Side-chain changes in a minibinder for QueH

The target is the bacterial epoxyqueuosine reductase QueH.

Target sequence: MMQNANYYQMMERQIAEFDSENTQCGRKKLLLHCCCAPCSSHCLSVLAEHFDITAYFYNPNITDYDEYIKRFRELDRFVHEVYVEGVDVELAEYEPQVFLDMAKGREDLPERGLRCYDCYKLRLEKSAIHAKKNEYDVFTTTLSISPHKNADWLNEIGAEMSRKYDIDYLFSDFKKKNGYKHSIELSKEYGLYRQNFCGCEFSRRAAELRDEKINKNIE

Starting minibinder: PVDENDPDYEEFIEERDEFLQEILDRGDEKLYKYYYNLLDQMMEKTPDLDKVYVVLYEAIELVL

Backbone model:
């Protein structure tokens, strides 16, 4: 039986190994899949000391284009405000149809269930392919910053993509060791747009229903 | 109750205690008692530490 894996400790060991492998050509290159500025803010504070990073914005689940661009612009602003060098930002192709095709037949599944698992897989697979094609040393994701996302699933998917595409995956659980709290603090410091839904129409509807329930209880 | 053998147990206790201390530092004893009891009750209801972490993180977002 698997004991609860300590993904944060696994990440720390991997980082130490990458640091010891310093090359004459500089620091290792990490592709960081990013869902938003608040989630990325803490993750970058952990990782930027060890890697040259591309903050890779690929989120086909955000099918509202205005929301997609709003989140990207916030990430881009944060990175340029905080980092002089060592971190750049890349906007991936906007592919909402990829998410919509995956979601067919999964519309009635609960939030944080199998539809969300497949959504994580879409994002991590694209990230792994991109990291391998563009000769990154390792990739990971900001998704584990969220208290509602299953770290076991994310790290399982990351390990699967690592084997499938022959690219190192950095294990992570960024919410731990006060990471989630720190992301809130950074959001306040830099005035970052925080959202109350993951990004897809199903998460938006779930947030709306939660808000309607709260208003009904107040009445 | 929460599995005290969970490798994250000690870190959770530290995060919980830090959150509660910040409430006390603000002088809000009523809010402190509320979250102390809420988190204690959640720790008794489930062996799954991750479920308690969700409660803690939601509390942090609401309060801090």
């Amino acid at each position: 039986m698997m004991q609860n894996a300590n993904y944060y400790q696994m990440m720390e060991r991997q980082i130490a190994e990458f640091d010891s492998e310093n090359t004459q050509c500089g620091r290792k290159k990490l592709l960081l899949h990013c869902c938003c500025a608040p989630c990325s803010s803490h993750c970058l504070s952990v990782l930027a000391e060890h890697f040259d990073i591309t903050a890779y914005f690929y989120n086909p689940n955000i099918t509202d284009y205005d929301e997609y661009i709003k989140r990207f612009r916030e990430l881009d602003r944060f990175v340029h405000e905080v980092y002089v060098e060592g971190v750049d930002v890349e906007l991936a192709e906007y592919e909402p149809q990829v998410f919509l095709d995956m979601a067919k037949g999964r519309e009635d599944l609960p939030e944080r269930g199998l539809r969300c698992y497949d959504c994580y897989k879409l994002r991590l697979e694209k990230s792994a392919i991109h990291a391998k094609k563009n000769e990154y040393d390792v990739f990971t994701t900001t998704l584990s910053i969220s208290p509602h996302k299953n770290a076991d699933w994310l790290n399982e998917i990351g390990a699967e993509m690592s084997r499938k595409y022959d690219i190192d995956y950095l294990f992570s659980d960024f919410k731990k060791k006060n990471g989630y709290k720190h992301s809130i603090e950074l959001s306040k410091e830099y005035g970052l747009y925080r959202q109350n839904f993951c990004g897809c129409e199903f998460s938006r509807r779930a947030a709306e229903l939660r808000d309607e329930k709260i208003n009904k209880n107040i009445e | 109750p929460v599995d005290e053998n969970d490798p994250d147990y000690e870190e959770f206790i530290e995060e919980r205690d830090e959150f509660l201390q910040e409430i006390l530092d603000r002088g809000d004893e009523k809010l402190y008692k509320y979250y102390y009891n809420l988190l204690d009750q959640m720790m008794e209801k489930t062996p799954d530490l991750d479920k308690v972490y969700v409660v803690l993180y939601e509390a942090i977002e609401l309060v801090l």

All structures and effects described here come from computational prediction, and real binding may differ.

1. The first candidate carries E18→D/E22→L, and its predicted binding is stronger than that of the starting design. Both positions lie in the binder's first helix, where each glutamate forms a salt bridge with target K181. The shorter D18 keeps only a hydrogen bond to target N178, while L22 just grazes K181. Removing the charge at 22 also ends a close approach to target E185, and relief of that repulsion may outweigh the lost bridges. This candidate becomes the working design.

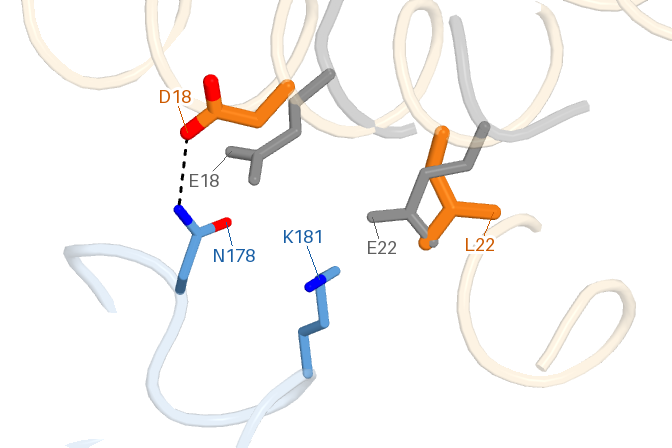
E18→D/E22→L near target N178 and K181, with old side chains in gray, new ones in orange and target residues in blue. The close-ups each come from a single predicted structure, whose polar contacts are dashed; only those that persist from model to model count as bonds in the text.

2. With Q41→D/L64→Q, predicted affinity decreases sharply. Q41, in the binder's second helix, has no consistent contact with the target. L64, its last residue, rests against target K181 and I184 and hydrogen-bonds to K188 through its backbone. The candidate cannot be placed reliably on the target. Losing the leucine's nonpolar contact is a plausible cause, although the two changes are not separated. Neither is kept.

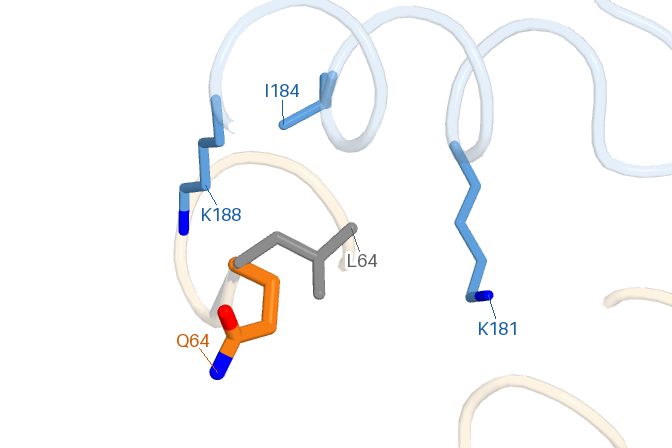
L64→Q, overlaid on the earlier pose, with target K181, I184 and K188.

3. Y57→K, in the binder's third helix, is expected to hurt greatly. The tyrosine nestles among target P147, K175 and Y180 and forms a hydrogen bond with the K175 backbone. With lysine, no dependable binding arrangement emerges. A flexible, charged chain probably cannot replace the broad aromatic ring, and it would bring positive charge to a surface already rich in lysines. Y57 stays.

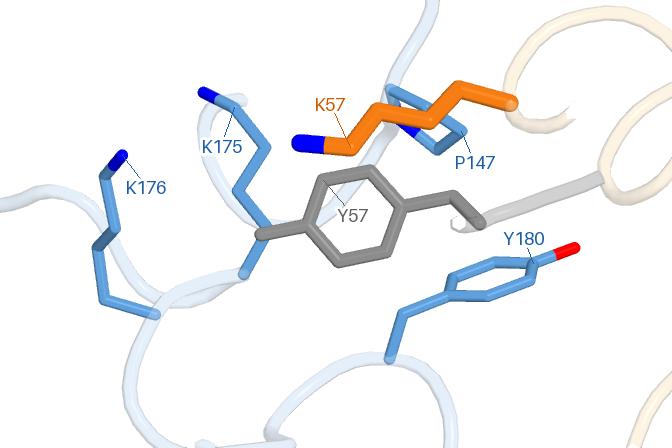
Y57→K with target P147, K175, K176 and Y180.

4. For D18→H/Y57→W, the predicted effect is strongly negative. The position of the binder becomes uncertain, so its new contacts cannot be described. Tryptophan is aromatic, but it is bulkier than tyrosine and lacks the hydroxyl, so it may fit poorly among target P147, K175 and Y180. Histidine could also disturb the hydrogen bond from binder position 18 to target N178. Either change could be responsible, and both are dropped.

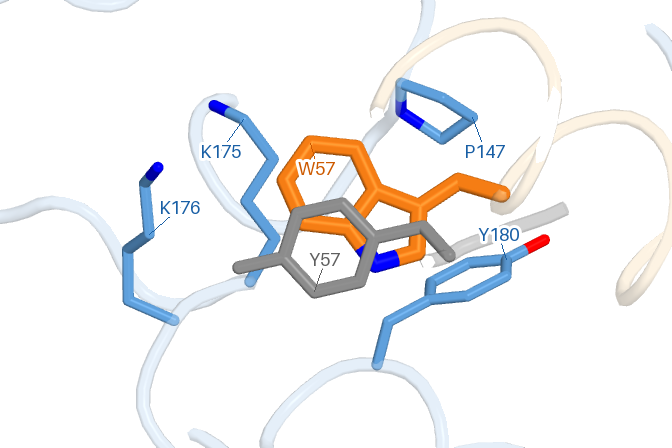
Y57→W with target P147, K175, K176 and Y180.

5. The pair E61→Q/L64→F gives much weaker predicted binding. In the working design, E61 of the third helix hydrogen-bonds to target Y180; in the starting design it also pairs with target R194. Glutamine can still form hydrogen bonds but has no charge, while phenylalanine puts a rigid ring where leucine meets target K181 and I184. No convincing complex is found, and the share of each change is unknown. The working design stands.

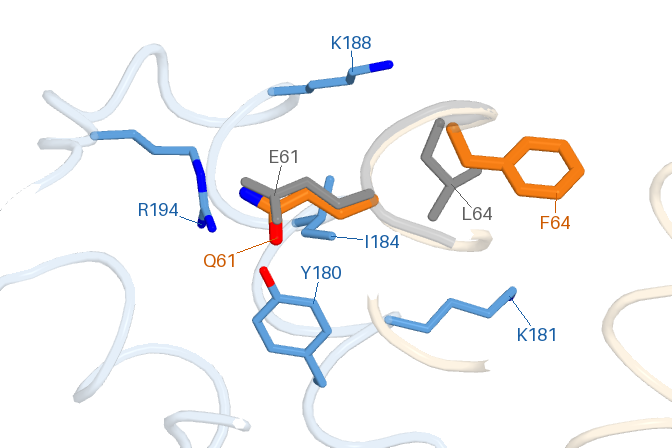
E61→Q/L64→F, overlaid on the earlier pose, with target Y180, K181, I184, K188 and R194.

6. L64→D is tried alone, and predicted affinity decreases steeply. An acid might seem well suited to the neighborhood of target K181 and K188, yet the binder no longer has a well-defined placement. Leucine's side chain makes nonpolar contacts there, with target I184 and K181, and a short, charged aspartate is probably a poor substitute. This single change shows that the terminal side chain matters to the prediction, even though the hydrogen bond to K188 uses the backbone. Leucine is retained.

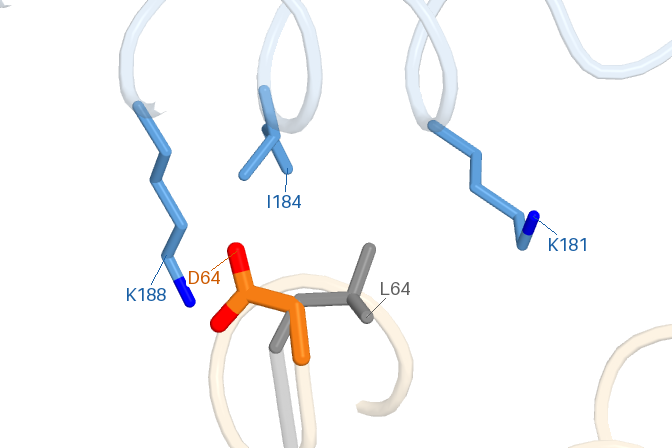
L64→D, overlaid on the earlier pose, with target K181, I184 and K188.

7. The change I60→M, in the third helix, is expected to help. Both side chains lie against target K181. Methionine is unbranched and more flexible, so it may settle more easily along the lysine's hydrocarbon stem. Nearby, binder E58 gains a hydrogen bond to target H148 and binder E61 a salt bridge with target R194, suggesting that the helix sits better as a whole. M60 joins the working design.

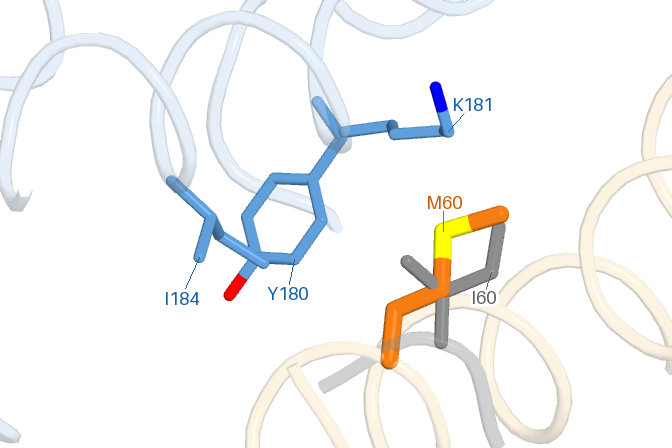
I60→M with target Y180, K181 and I184.

8. Predicted affinity increases with E11→N in the first helix. The glutamate lies against target K177 and hydrogen-bonds to its backbone. Asparagine keeps the backbone bond but leans on target K176 instead, while binder E58 loses its bond to target H148. A short, neutral amide may suit this close approach to the target's loop, though the contacts do not clearly account for the gain. N11 is carried forward.

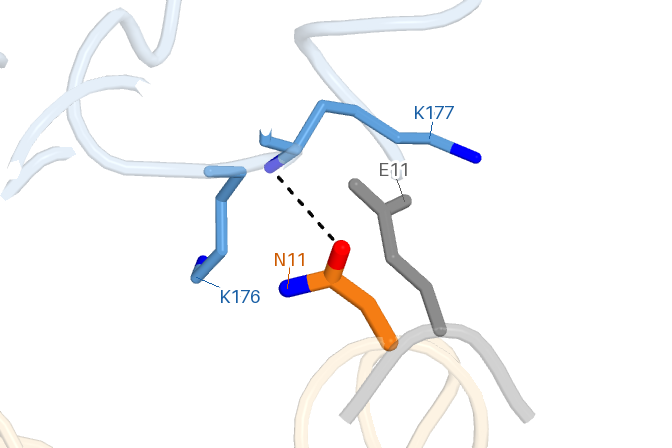
E11→N with target K176 and K177.

9. Y53→Q/V54→Y alters neighboring positions in the third helix, and predicted binding is far weaker. Y53 rests on target K176, whereas Q53 only brushes K175. The small V54 hardly reaches target P147 and H148, whereas Y54 contacts H148, R210 and I214 and hydrogen-bonds to D211. The binder shifts, gaining a salt bridge from its D50 to target R112 but bringing its E58 near the like-charged target D211. Binder N11 and E15 lose their hydrogen bonds to the backbone of the target's K177–N178 segment. The new contacts apparently fail to repay these costs, and the candidate is set aside.

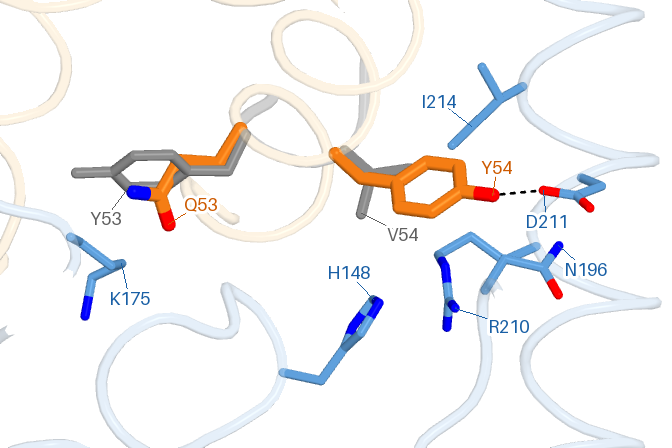
Y53→Q/V54→Y, with the old binder overlaid on the new pose, near target H148, K175, N196, R210, D211 and I214.

10. The predicted effect of N11→Y/E15→Y is very negative. These residues sit one turn apart in the first helix, with N11 hydrogen-bonded to the backbone of target K177 and E15 to the backbones of K177 and N178. With both replaced, the binder cannot be located with confidence. Two large rings probably crowd the loop and remove the polar groups that grip it, though their separate effects are unknown. N11 and E15 remain.

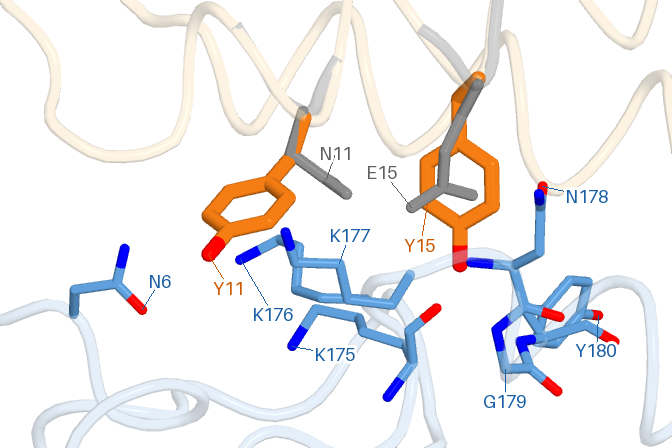
N11→Y/E15→Y, overlaid on the earlier pose, with target N6 and K175 through Y180.

11. P7→V/E61→D makes predicted binding stronger. In the loop before the binder's first helix, valine touches target N4 just as proline does. D61 preserves the glutamate's hydrogen bond to target Y180 and salt bridge with R194, and it also rests against Y180. The shorter acid may hold the same partners more snugly, but the gain cannot be assigned to either change alone. Both enter the working design.

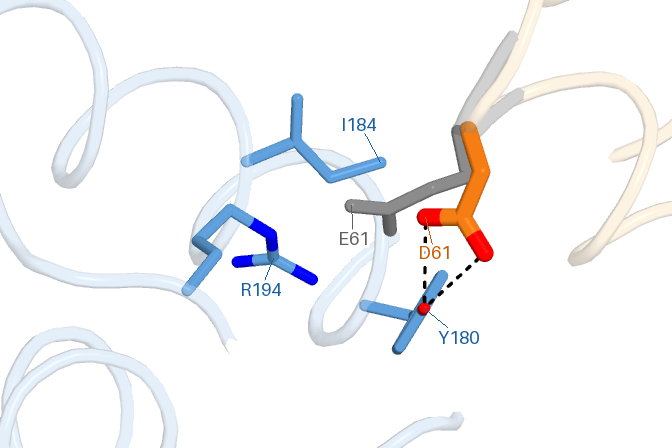
E61→D with target Y180, I184 and R194.

12. Together, N11→E/D61→V are expected to hurt badly. No trustworthy arrangement of the two proteins is obtained. Valine's side chain can neither hydrogen-bond to target Y180 nor pair with R194, as aspartate does. Earlier designs have a defined interface with glutamate at binder position 11, so suspicion falls mainly on the loss of the acid at 61, although that change is not tested alone. The candidate is discarded.

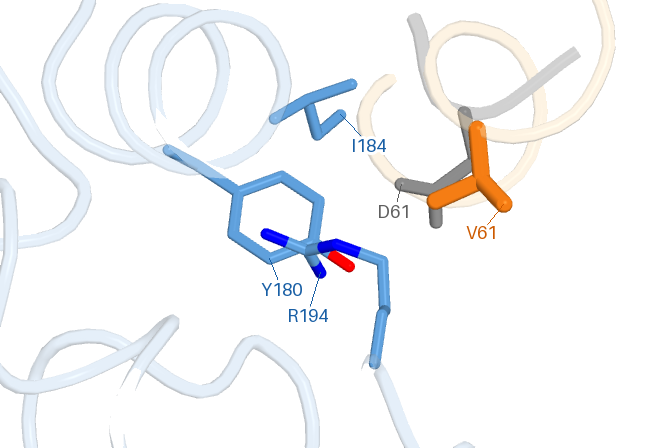
D61→V with target Y180, I184 and R194.

13. After D6→E/L64→Y, predicted affinity decreases greatly. D6, in the binder's opening loop, makes only glancing contact with target N4, and glutamate preserves its charge. Tyrosine is the larger departure, putting a ring and a hydroxyl where leucine lies against target K181 and I184. The binder's placement is again unresolved. A poor fit at 64 seems the likelier cause, but it is not isolated here, and neither change is adopted.

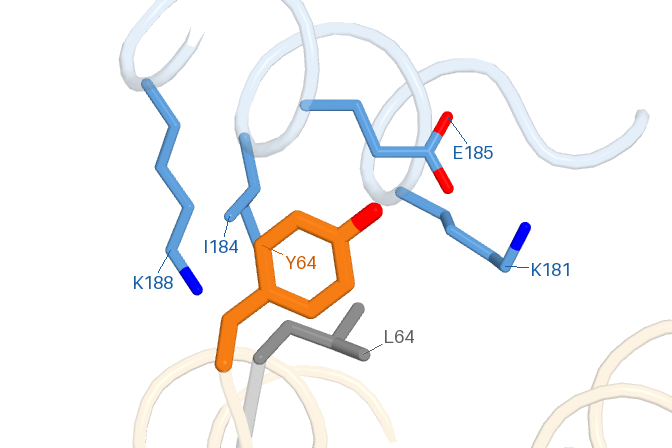
L64→Y, overlaid on the earlier pose, with target K181, I184, E185 and K188.

14. V54→F on its own leaves predicted binding weaker. In the working design, the valine contacts target P147. Phenylalanine keeps that contact and adds one with target H148, while binder Y57 loses its hydrogen bond to the backbone of target K175. As with tyrosine in candidate 9, a ring at 54 touches more of the target without improving the prediction, perhaps because its bulk disturbs the seating of the third helix. Valine stays.

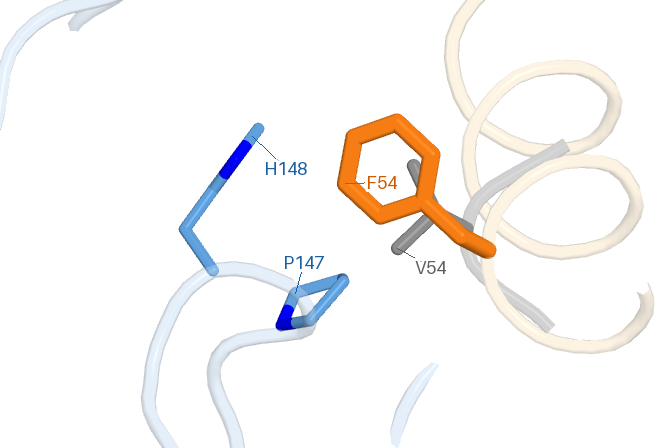
V54→F with target P147 and H148.

15. For Y53→E, the predicted effect is positive. Tyrosine simply lies against target K176, whereas glutamate forms a salt bridge with it. Binder D8 also pairs with this lysine, so acids from the first and third helices now share it, which probably explains the gain. Binder Y57 loses its hydrogen bond to the target K175 backbone here too, so that bond appears dispensable and is unlikely to explain candidate 14 by itself. E53 is taken into the working design.

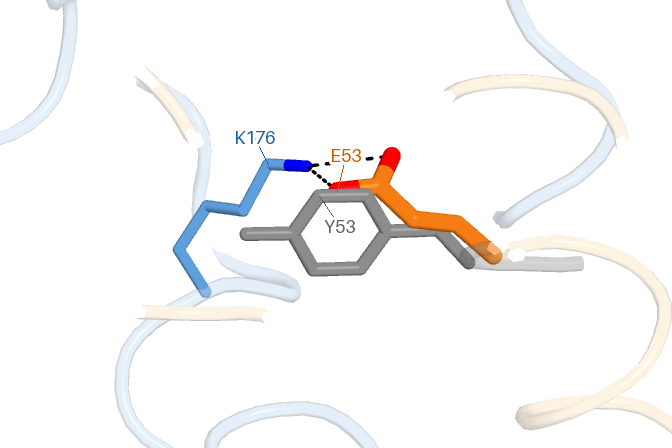
Y53→E with target K176.

16. With D8→I/L64→M, predicted binding is much weaker. D8, in the first helix, both rests against target K176 and forms a salt bridge with it, and isoleucine cannot supply the charge. Methionine keeps position 64 nonpolar but may not reproduce leucine's branched fit against target I184. The candidate has no reliable placement, and the cause could lie with either change. Both are left out.

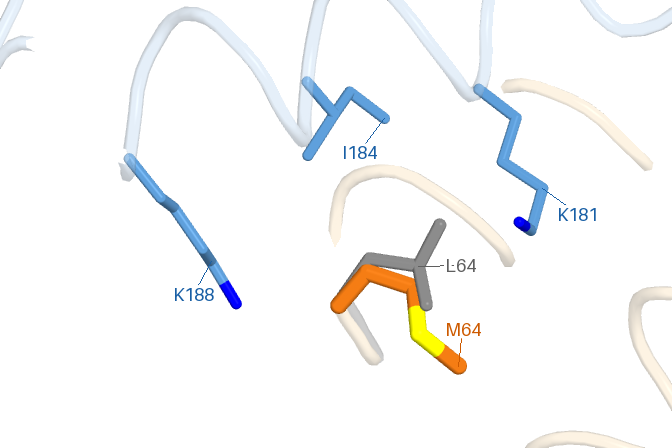
L64→M, overlaid on the earlier pose, with target K181, I184 and K188.

The best design overall is candidate 15, which carries P7→V/E11→N/E18→D/E22→L/Y53→E/I60→M/E61→D. Its interface is modelled with confidence, and its predicted binding is far stronger than that of the starting design.

Final minibinder: PVDENDVDYENFIEERDDFLQLILDRGDEKLYKYYYNLLDQMMEKTPDLDKVEVVLYEAMDLVL

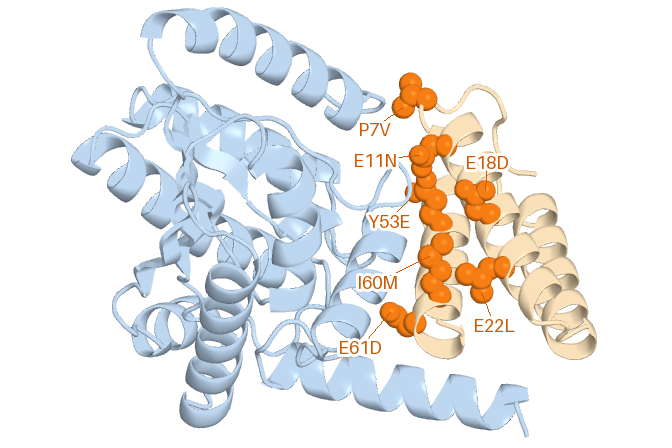
The final complex, with the target in pale blue, the binder in pale orange and side chains that differ from the start as orange spheres.

Against QueH, the predictions favor a binder whose first helix holds the target's K176–N178 loop with small polar and acidic side chains. Binder N11, E15 and D18 supply the hydrogen bonds, while D8 and the third helix's E53 pair with target K176. Further along the third helix, they favor tyrosine at 57 among target P147, K175 and Y180, and an acid at 61 for Y180 and R194, with binder E58 reaching target H148 and R210. Nonpolar side chains complete the interface: methionine at 60 against target K181, and leucine at 64 against I184.

The predictions disfavor lysine at binder position 57, aspartate at 64 and aromatic bulk at 54. Evidence from paired changes is less direct, but it cautions against other replacements of Y57 or L64, rings at 11 and 15, and loss of the negative charge at 8 or 61. Acids appear most useful where they meet a target lysine or arginine without approaching another acid or displacing a nonpolar contact.